# Side-chain swaps in a minibinder against an algal enzyme

A loop glutamate, met by both aromatic rings and lysines from the binder, was the most distinctive residue of the chosen site on the target, a putative gamma-glutamylcyclotransferase from Chlorellaceae. It belonged to an acidic stretch beside a largely hydrophobic patch. All structures and binding effects described here were computed, and none was measured in a laboratory.

Target sequence: MVVLPSRSGIDLGSERLRHRFTIGWALMTDIFVYGTLQYPEVLRALIGRVPDLTPATLTGYRRYCVSQQVFPAIIPGEADDSVKGYTLYGLNAHEVKVMDEFESEEYVKTAGAVLNAETGRPESVLYYVWHPSLESQLERRSWSPEAFREQHLQAYTKMCIEFAAELRSRAQW

Starting minibinder: QDFDFEDFDEDDEEFAEFFRRKFEEKLKEFFEENPGATPEELLEFIDDFLFAFRFALRRRRFREQ

Co-folded model of the target and the binder:
Amino acid sequence: MVVLPSRSGIDLGSERLRHRFTIGWALMTDIFVYGTLQYPEVLRALIGRVPDLTPATLTGYRRYCVSQQVFPAIIPGEADDSVKGYTLYGLNAHEVKVMDEFESEEYVKTAGAVLNAETGRPESVLYYVWHPSLESQLERRSWSPEAFREQHLQAYTKMCIEFAAELRSRAQW
Amino acid sequence: QDFDFEDFDEDDEEFAEFFRRKFEEKLKEFFEENPGATPEELLEFIDDFLFAFRFALRRRRFREQ
């Protein structure tokens, strides 16, 4: 238990400390990423930091190229299919909102579990699954993280920086 | 940054139709959750949706060659 409600008047010494502490404890989320969000450059561009992260595997899904796009998507596959990626730990509500906005409507935020590659243990996470109505846009070829990093990461990161700046300029952000 | 329709293909048509259906769905949800919504609140909702749509289009313009 360490969720400290800020609006209930529980005071940890100062209004500034209470505010920071409440935000940090009120809503924390772990997200498994398997595509463009796994790169530090992209994370720094979108949310201003690189969360603690660990290699992980999501079973029961396959990762495909999206037709004519540089980014990938996953959909349910066979039980022995899997997707390698990373679990990002301790995202606050604002950071999650930014990532949700970045993935837009094409992906469905989904709850599940991944295997932590360092401990071998399951961990509860959220992840982004391609919307079923857009499945026809997936190609039956695996997406290559290496090729993306070599060919597209730098330019893609610039697009992410511009997105984050535009998002921050909006009134509710 | 306007979308360039000169590269519009079948996948882009499916994408646009998907977003049109999403707009209808989210608009219905908006009014259900906000029965007393003001015109200003509706316009803000529309602006937020259009921002998401424009970004999704921008991300798609970043095409694999």

The binder had 65 residues, and every higher number below belongs to the target. Binder helix 1 lay against that glutamate, E105, while helix 2 ran from R170 across F163 and M159 to V70. Each variant was made from the best design so far, called the parent.

## F19M/F55Y/R63G/E64D

In the starting design, F19 touched E105, F55 rested on F102, M159 and F163, R63 grazed Q68 and Q69, and E64 had no stable partner. With these swaps, the binder was predicted to rank below the parent. M19 kept E105, Y55 traded F102 and M159 for a hydrogen bond to E166, G63 brushed V70 and D64 stayed free. These contacts did not single out a cause.

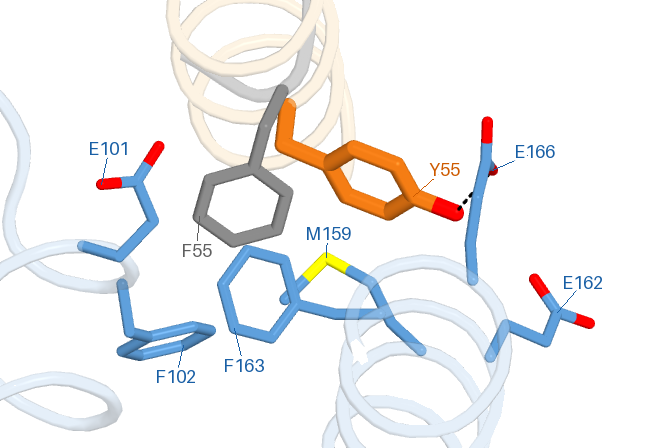
F55Y beside target F102, M159, F163 and E166, with the old side chain gray, the new one orange and target residues blue. Here and below, any dashes link polar atoms that lie close in one sampled model; a bond that most other predictions lack is treated as absent in the text.

## F19A/K22L/R58K/R59L

F19 and K22 leaned on E105, and R58 paired with E166. R59 touched F71, hydrogen-bonded to the backbone of F102 and E103, and formed salt bridges with E103 and E106. In the model, the variant looked like a large step backward. It could not be placed reliably, perhaps partly because leucine offered none of R59's polar interactions.

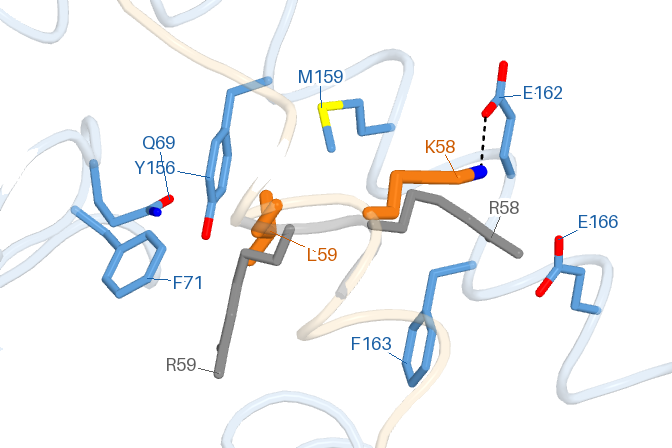
R59L and R58K near target F71, Y156, M159 and E166.

## A52R

A52, on helix 2, scarcely reached E101 and S104. A52R left the binder with stronger predicted binding, and the variant became the parent. Arginine formed salt bridges with E101 and E105 and a backbone hydrogen bond with S104, although K22 loosened its contact with E105. A long cationic side chain presumably suited an acidic stretch that alanine had left largely unused.

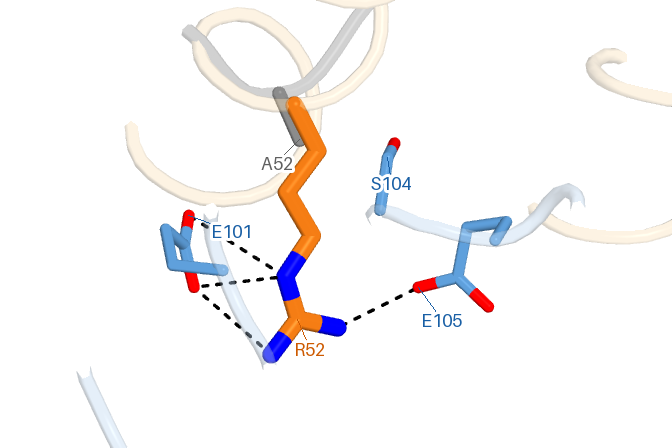
A52R beside target E101, S104 and E105.

## K22R/F55Y/R59K

K22 now only grazed E105 and H131, F55 covered F102, M159 and F163, and R59 held its network around E103. Introduced together, the swaps improved the computed affinity and were carried forward. R22 reached H131 and paired with E105, while Y55 hydrogen-bonded to E166. K59 gave up the salt bridges but kept the F102 backbone bond and lay against M159. The new contacts may have outweighed those lost, though no swap was isolated.

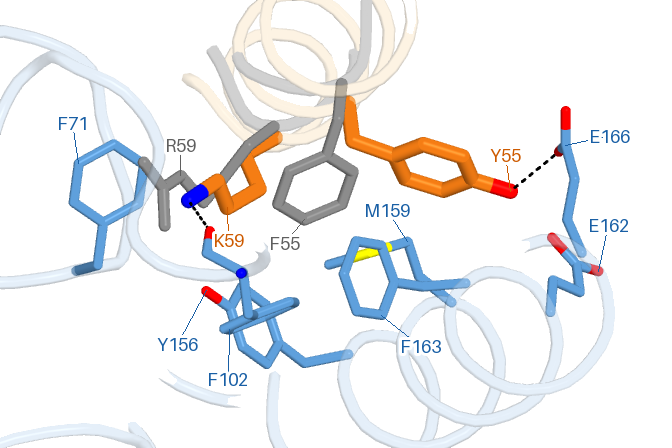
R59K and F55Y among target F102, M159, F163 and E166.

## K26E/E44Q/K59R

K26 formed a salt bridge with E105, E44 touched Q172, and K59 engaged F102 and M159. There was reason to expect weaker binding from this variant. Q44 kept Q172 and R59 recovered its salt bridges, but E26 placed a negative charge beside E105. Turning attraction into repulsion there was the likeliest cost.

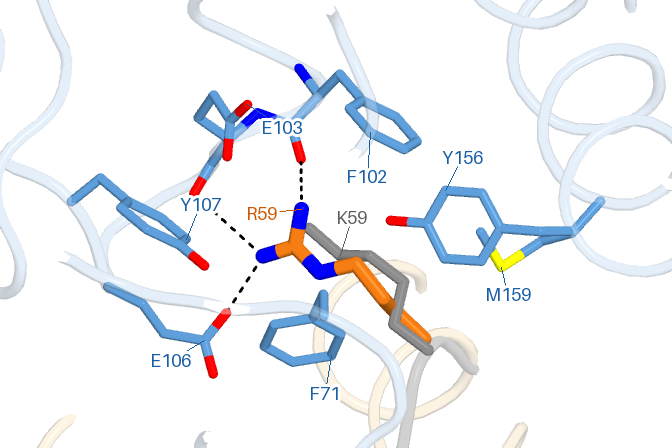
K59R among target F71, F102, E103 and E106.

## F19W/K59G/F62H/E64R

F19 touched E105 and E106, K59 engaged F102 and M159, F62 nestled among V70, A155, Y156 and M159, and E64 shared a backbone hydrogen bond with Q68. With these swaps, the predicted rank fell far below the parent's. No dependable binding arrangement emerged. Glycine removes a side chain and tends to destabilize helices, and histidine is more polar than phenylalanine, so the end of helix 2 may have lost its footing.

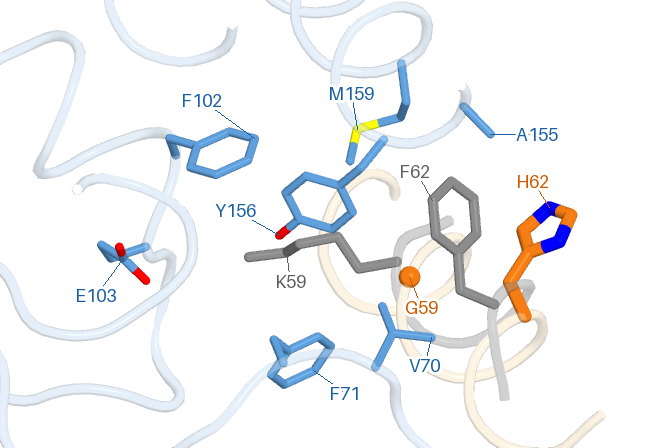
F62H and K59G, laid onto the parent's pose, near target V70, F102, Y156 and M159.

## R52D/Y55I/K59H

R52 bridged E101 and E105, Y55 bonded to E166, and K59 bonded to the F102 backbone. The modelled variant looked like a major setback, and its position on the target was uncertain. Aspartate would have faced like charges, isoleucine lacks a hydroxyl, and histidine is shorter than lysine and usually neutral. Any of these could have contributed.

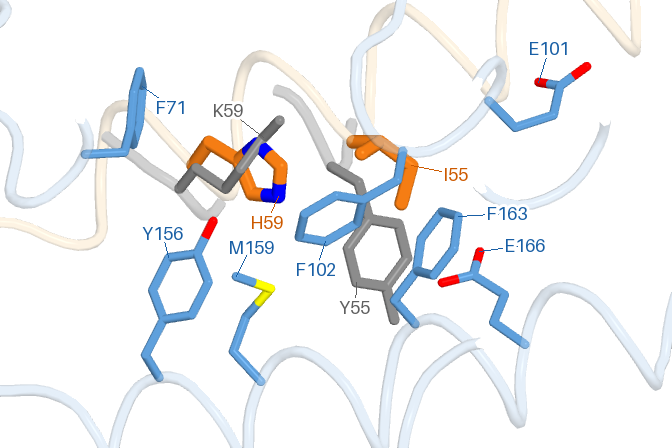
K59H and Y55I near target F102, M159, F163 and E166.

## F18P/F19Q/K26G

On helix 1, F18 spanned E105, E106, H131 and L134, F19 touched the same glutamates, and K26 paired with E105. The swaps left a far weaker predicted binder. None of the new residues held a lasting contact, the binder shifted, and E14 and R22 lost their partners. Removing the rings and the charge, with proline probably distorting the helix, could explain that disengagement.

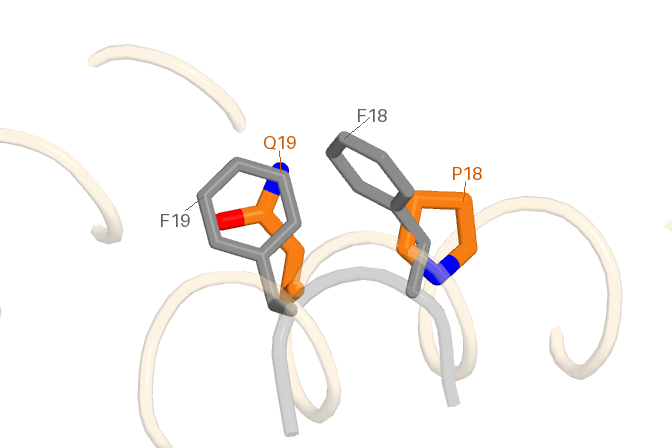
F18P and F19Q, with the parent laid onto the new pose and no target residue close enough to draw.

## D11L

D11, in a binder loop, only brushed S67 and Q137. Introduced alone, D11L roughly conserved the computed affinity, and the parent was kept. Leucine found no stable partner, and small gains and losses appeared elsewhere, suggesting that this position contributed little.

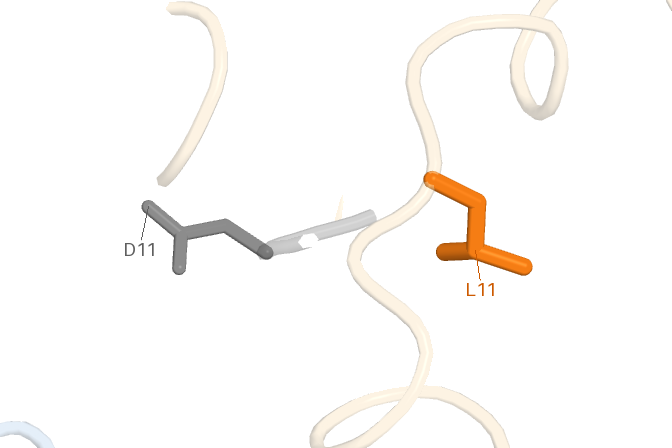
D11L, with the parent laid onto the new pose and no target residue within drawing range.

## F62L

F62 sat against V70, A155, Y156 and M159. There was reason to expect that F62L made binding much weaker. Leucine touched the same residues, yet the binder moved, parting E14 from S136 and F18 from E105 and E106. The local contacts did not explain so large an effect.

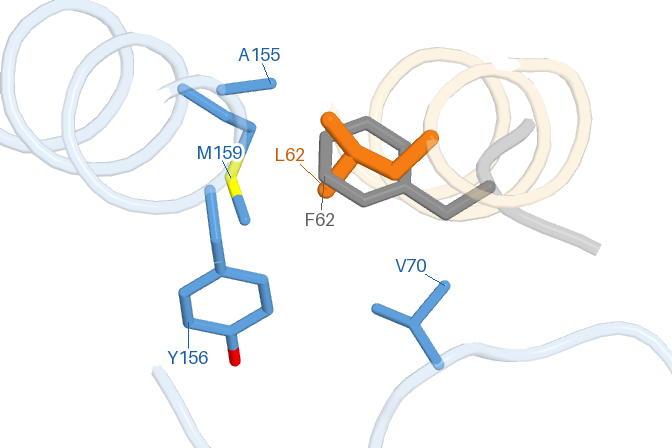
F62L against target V70, A155, Y156 and M159.

## R22K/K59R/R60K

R22 engaged E105 and H131, K59 met F102 and M159, and R60 leaned on Q69. With these swaps, the binder was predicted to rank far below the parent, and no trustworthy placement was found. Every charge was preserved, so side-chain shape or hydrogen-bonding geometry presumably mattered. An earlier parent had tolerated K22 and R59, casting suspicion on R60K or on the combination.

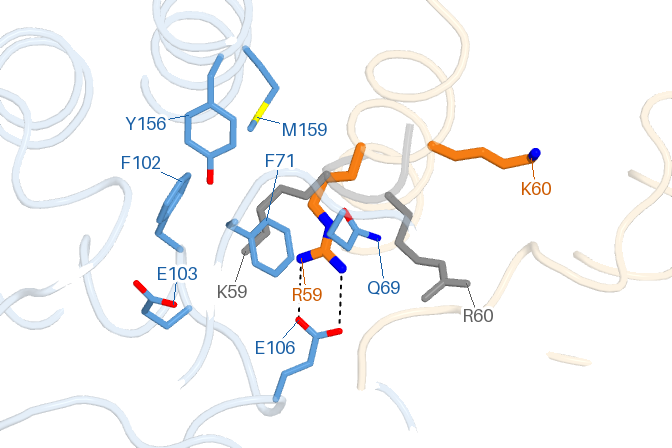
K59R and R60K near target Q69, F71, E103 and E106.

## D11P/D48H/F49P/K59M

D11 grazed S67 and Q137, D48 paired with R170 while lying near E101, F49 touched E105, and K59 bonded to the F102 backbone. In the prediction, this variant looked considerably worse. H48 hydrogen-bonded to E101 instead of pairing with R170, M59 made only nonpolar contacts, and neither proline engaged the target. Proline within helix 2 plausibly compounded the lost polar interactions.

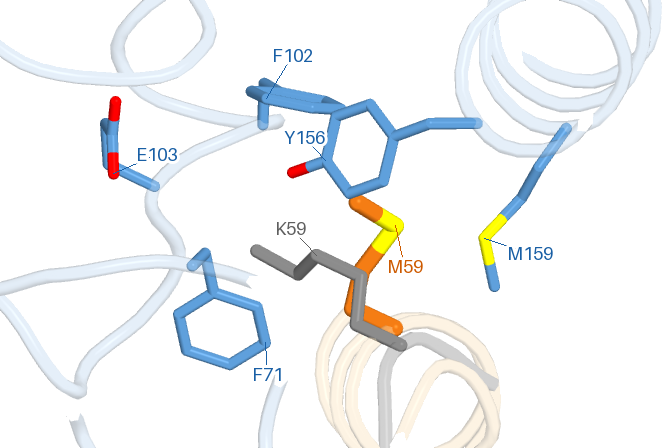
K59M among target F71, F102, Y156 and M159.

## R22M

R22 lay against H131 and formed a salt bridge with E105. R22M alone left the binder with much weaker predicted binding. Methionine made no persistent contact, and the binder shifted, taking E14 away from S136 and F18 away from E105 and E106. A positive charge here probably helped hold helix 1 against the acidic loop.

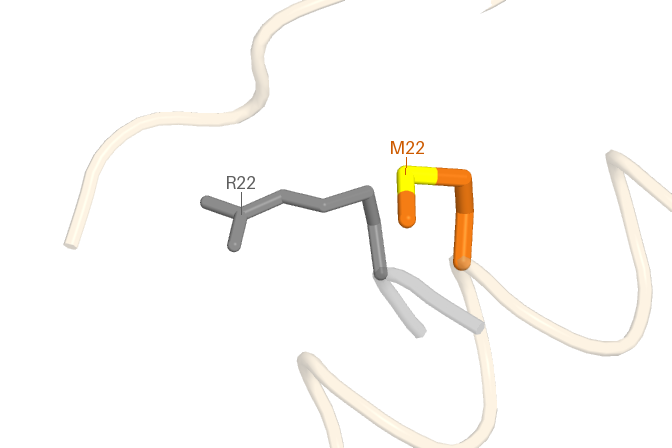
R22M, with the parent laid onto the new pose and no target residue near enough to show.

## E14S/R22G/F51Y

E14 hydrogen-bonded to S136, R22 held E105 and H131, and F51 sat among E101, F163, E166, L167 and R170. Introduced together, the swaps severely compromised the computed affinity. The binding geometry was left unresolved. Given the result for R22M, losing the arginine may have been sufficient, so the other swaps could not be judged.

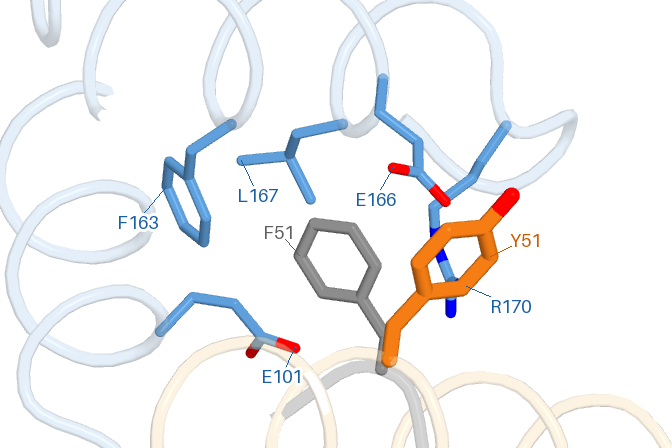
F51Y, laid onto the parent's pose, near target F163, E166, L167 and R170.

## E6D/R54K/F62L/R63G

E6 had no stable partner, R54 paired with E166 close to the like-charged R170, F62 covered V70, A155, Y156 and M159, and R63 touched Q68 and Q69. There was reason to expect stronger binding, and this variant became the parent.

K54 kept the salt bridge without the close approach to R170, which may have eased repulsion. L62 retained Y156 and M159, G63 only skimmed the target, and D6 stayed free. Because F62L alone had fared so poorly, its effect apparently depended on the accompanying swaps.

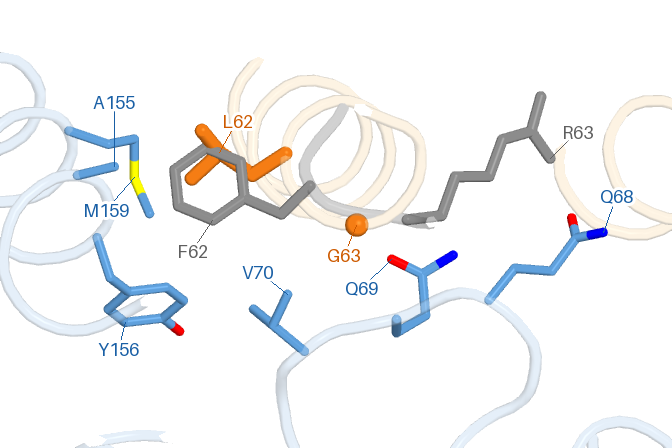
F62L and R63G near target Q68, Q69, Y156 and M159.

## D11L/F19M/A56S

D11 brushed S67 and Q68, F19 touched E105 and E106, and A56 hardly reached S104 and E106. With these swaps, the binder was predicted to rank above the parent and replaced it. S56 hydrogen-bonded to S104 and E106, M19 kept E105, and L11 was unengaged, while D12 and E14 gained bonds to Q137. A small hydroxyl fitting the polar loop was an attractive explanation, though A56S was not tested alone.

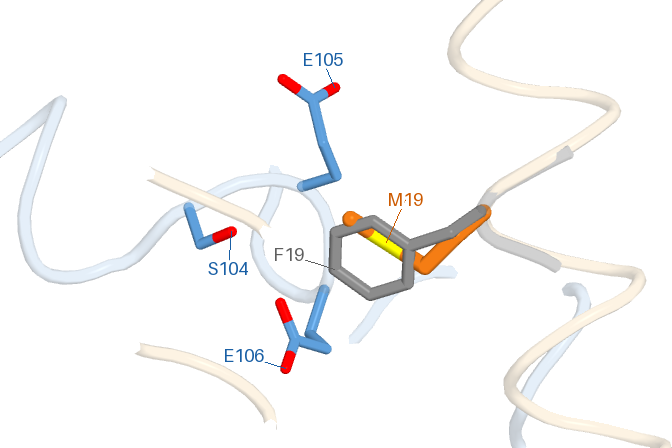
F19M beside target S104, E105 and E106.

## D47N

D47 held R170 through a salt bridge and a backbone hydrogen bond. In the model, D47N looked like neither gain nor loss, so the parent stayed. Asparagine kept only a glancing contact with R170. The pairing seemed dispensable, perhaps because neighbouring D48 also engaged that arginine.

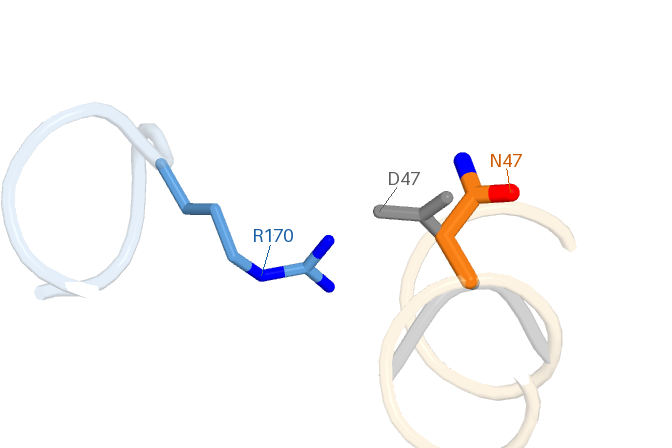
D47N beside target R170.

## F51L/S56Q/K59R

F51 touched E101, F163, E166, L167 and R170, S56 bonded to S104 and E106, and K59 reached the F102 backbone. The swaps left a far weaker predicted binder. L51 lost E101 and Q56 lost the hydrogen bond to S104, while R59 kept lysine's partners. Helix 1 also shed contacts with Q137 and H131. A smaller side chain at 51 and a bulkier one at 56 may have fitted poorly, but these modest changes did not fully explain the drop.

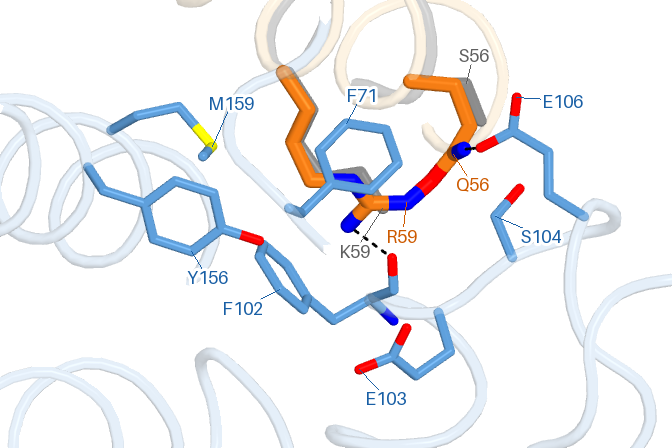
K59R and S56Q among target F71, F102, S104 and E106.

## The final design and the preferences of the site

The best design was the D11L/F19M/A56S variant, which also inherited A52R, K22R/F55Y/R59K and E6D/R54K/F62L/R63G. It was predicted to bind far better than the starting design, with a confidently modelled interface.

Final sequence: QDFDFDDFDELDEEFAEFMRRRFEEKLKEFFEENPGATPEELLEFIDDFLFRFKYSLRKRRLGEQ

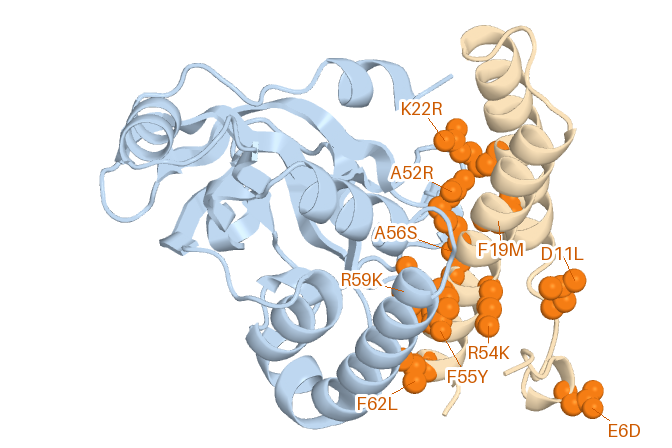
The final complex, with the target pale blue, the binder pale orange and side chains that differ from the start as orange spheres.

The predictions favored long, positively charged side chains around target E101 and E105. Single swaps supported arginine at binder positions 22 and 52, and combined swaps suggested keeping lysine at 26. The best design also retained F18 against target H131 and L134, and F51 against F163 and L167.

Further along helix 2, the favored combinations placed lysine at 54 and tyrosine at 55 toward target E166, a small hydroxyl at 56 toward S104 and E106, lysine at 59 toward the F102 backbone, and arginine at 60 beside Q69. None of these was tested alone. Position 62 remained hydrophobic against target Y156 and M159, although leucine was favored there only alongside other swaps. Positions 11 and 47 tolerated losing their charge.

The predictions argued most directly against an uncharged residue at binder position 22. With less certainty, they disfavored new acidic residues at 26 or 52, proline in either helix, and loss of the positive charge at 59. Even returning 59 to arginine appeared only in losing combinations, so conservative swaps also warranted checking in the design that would carry them.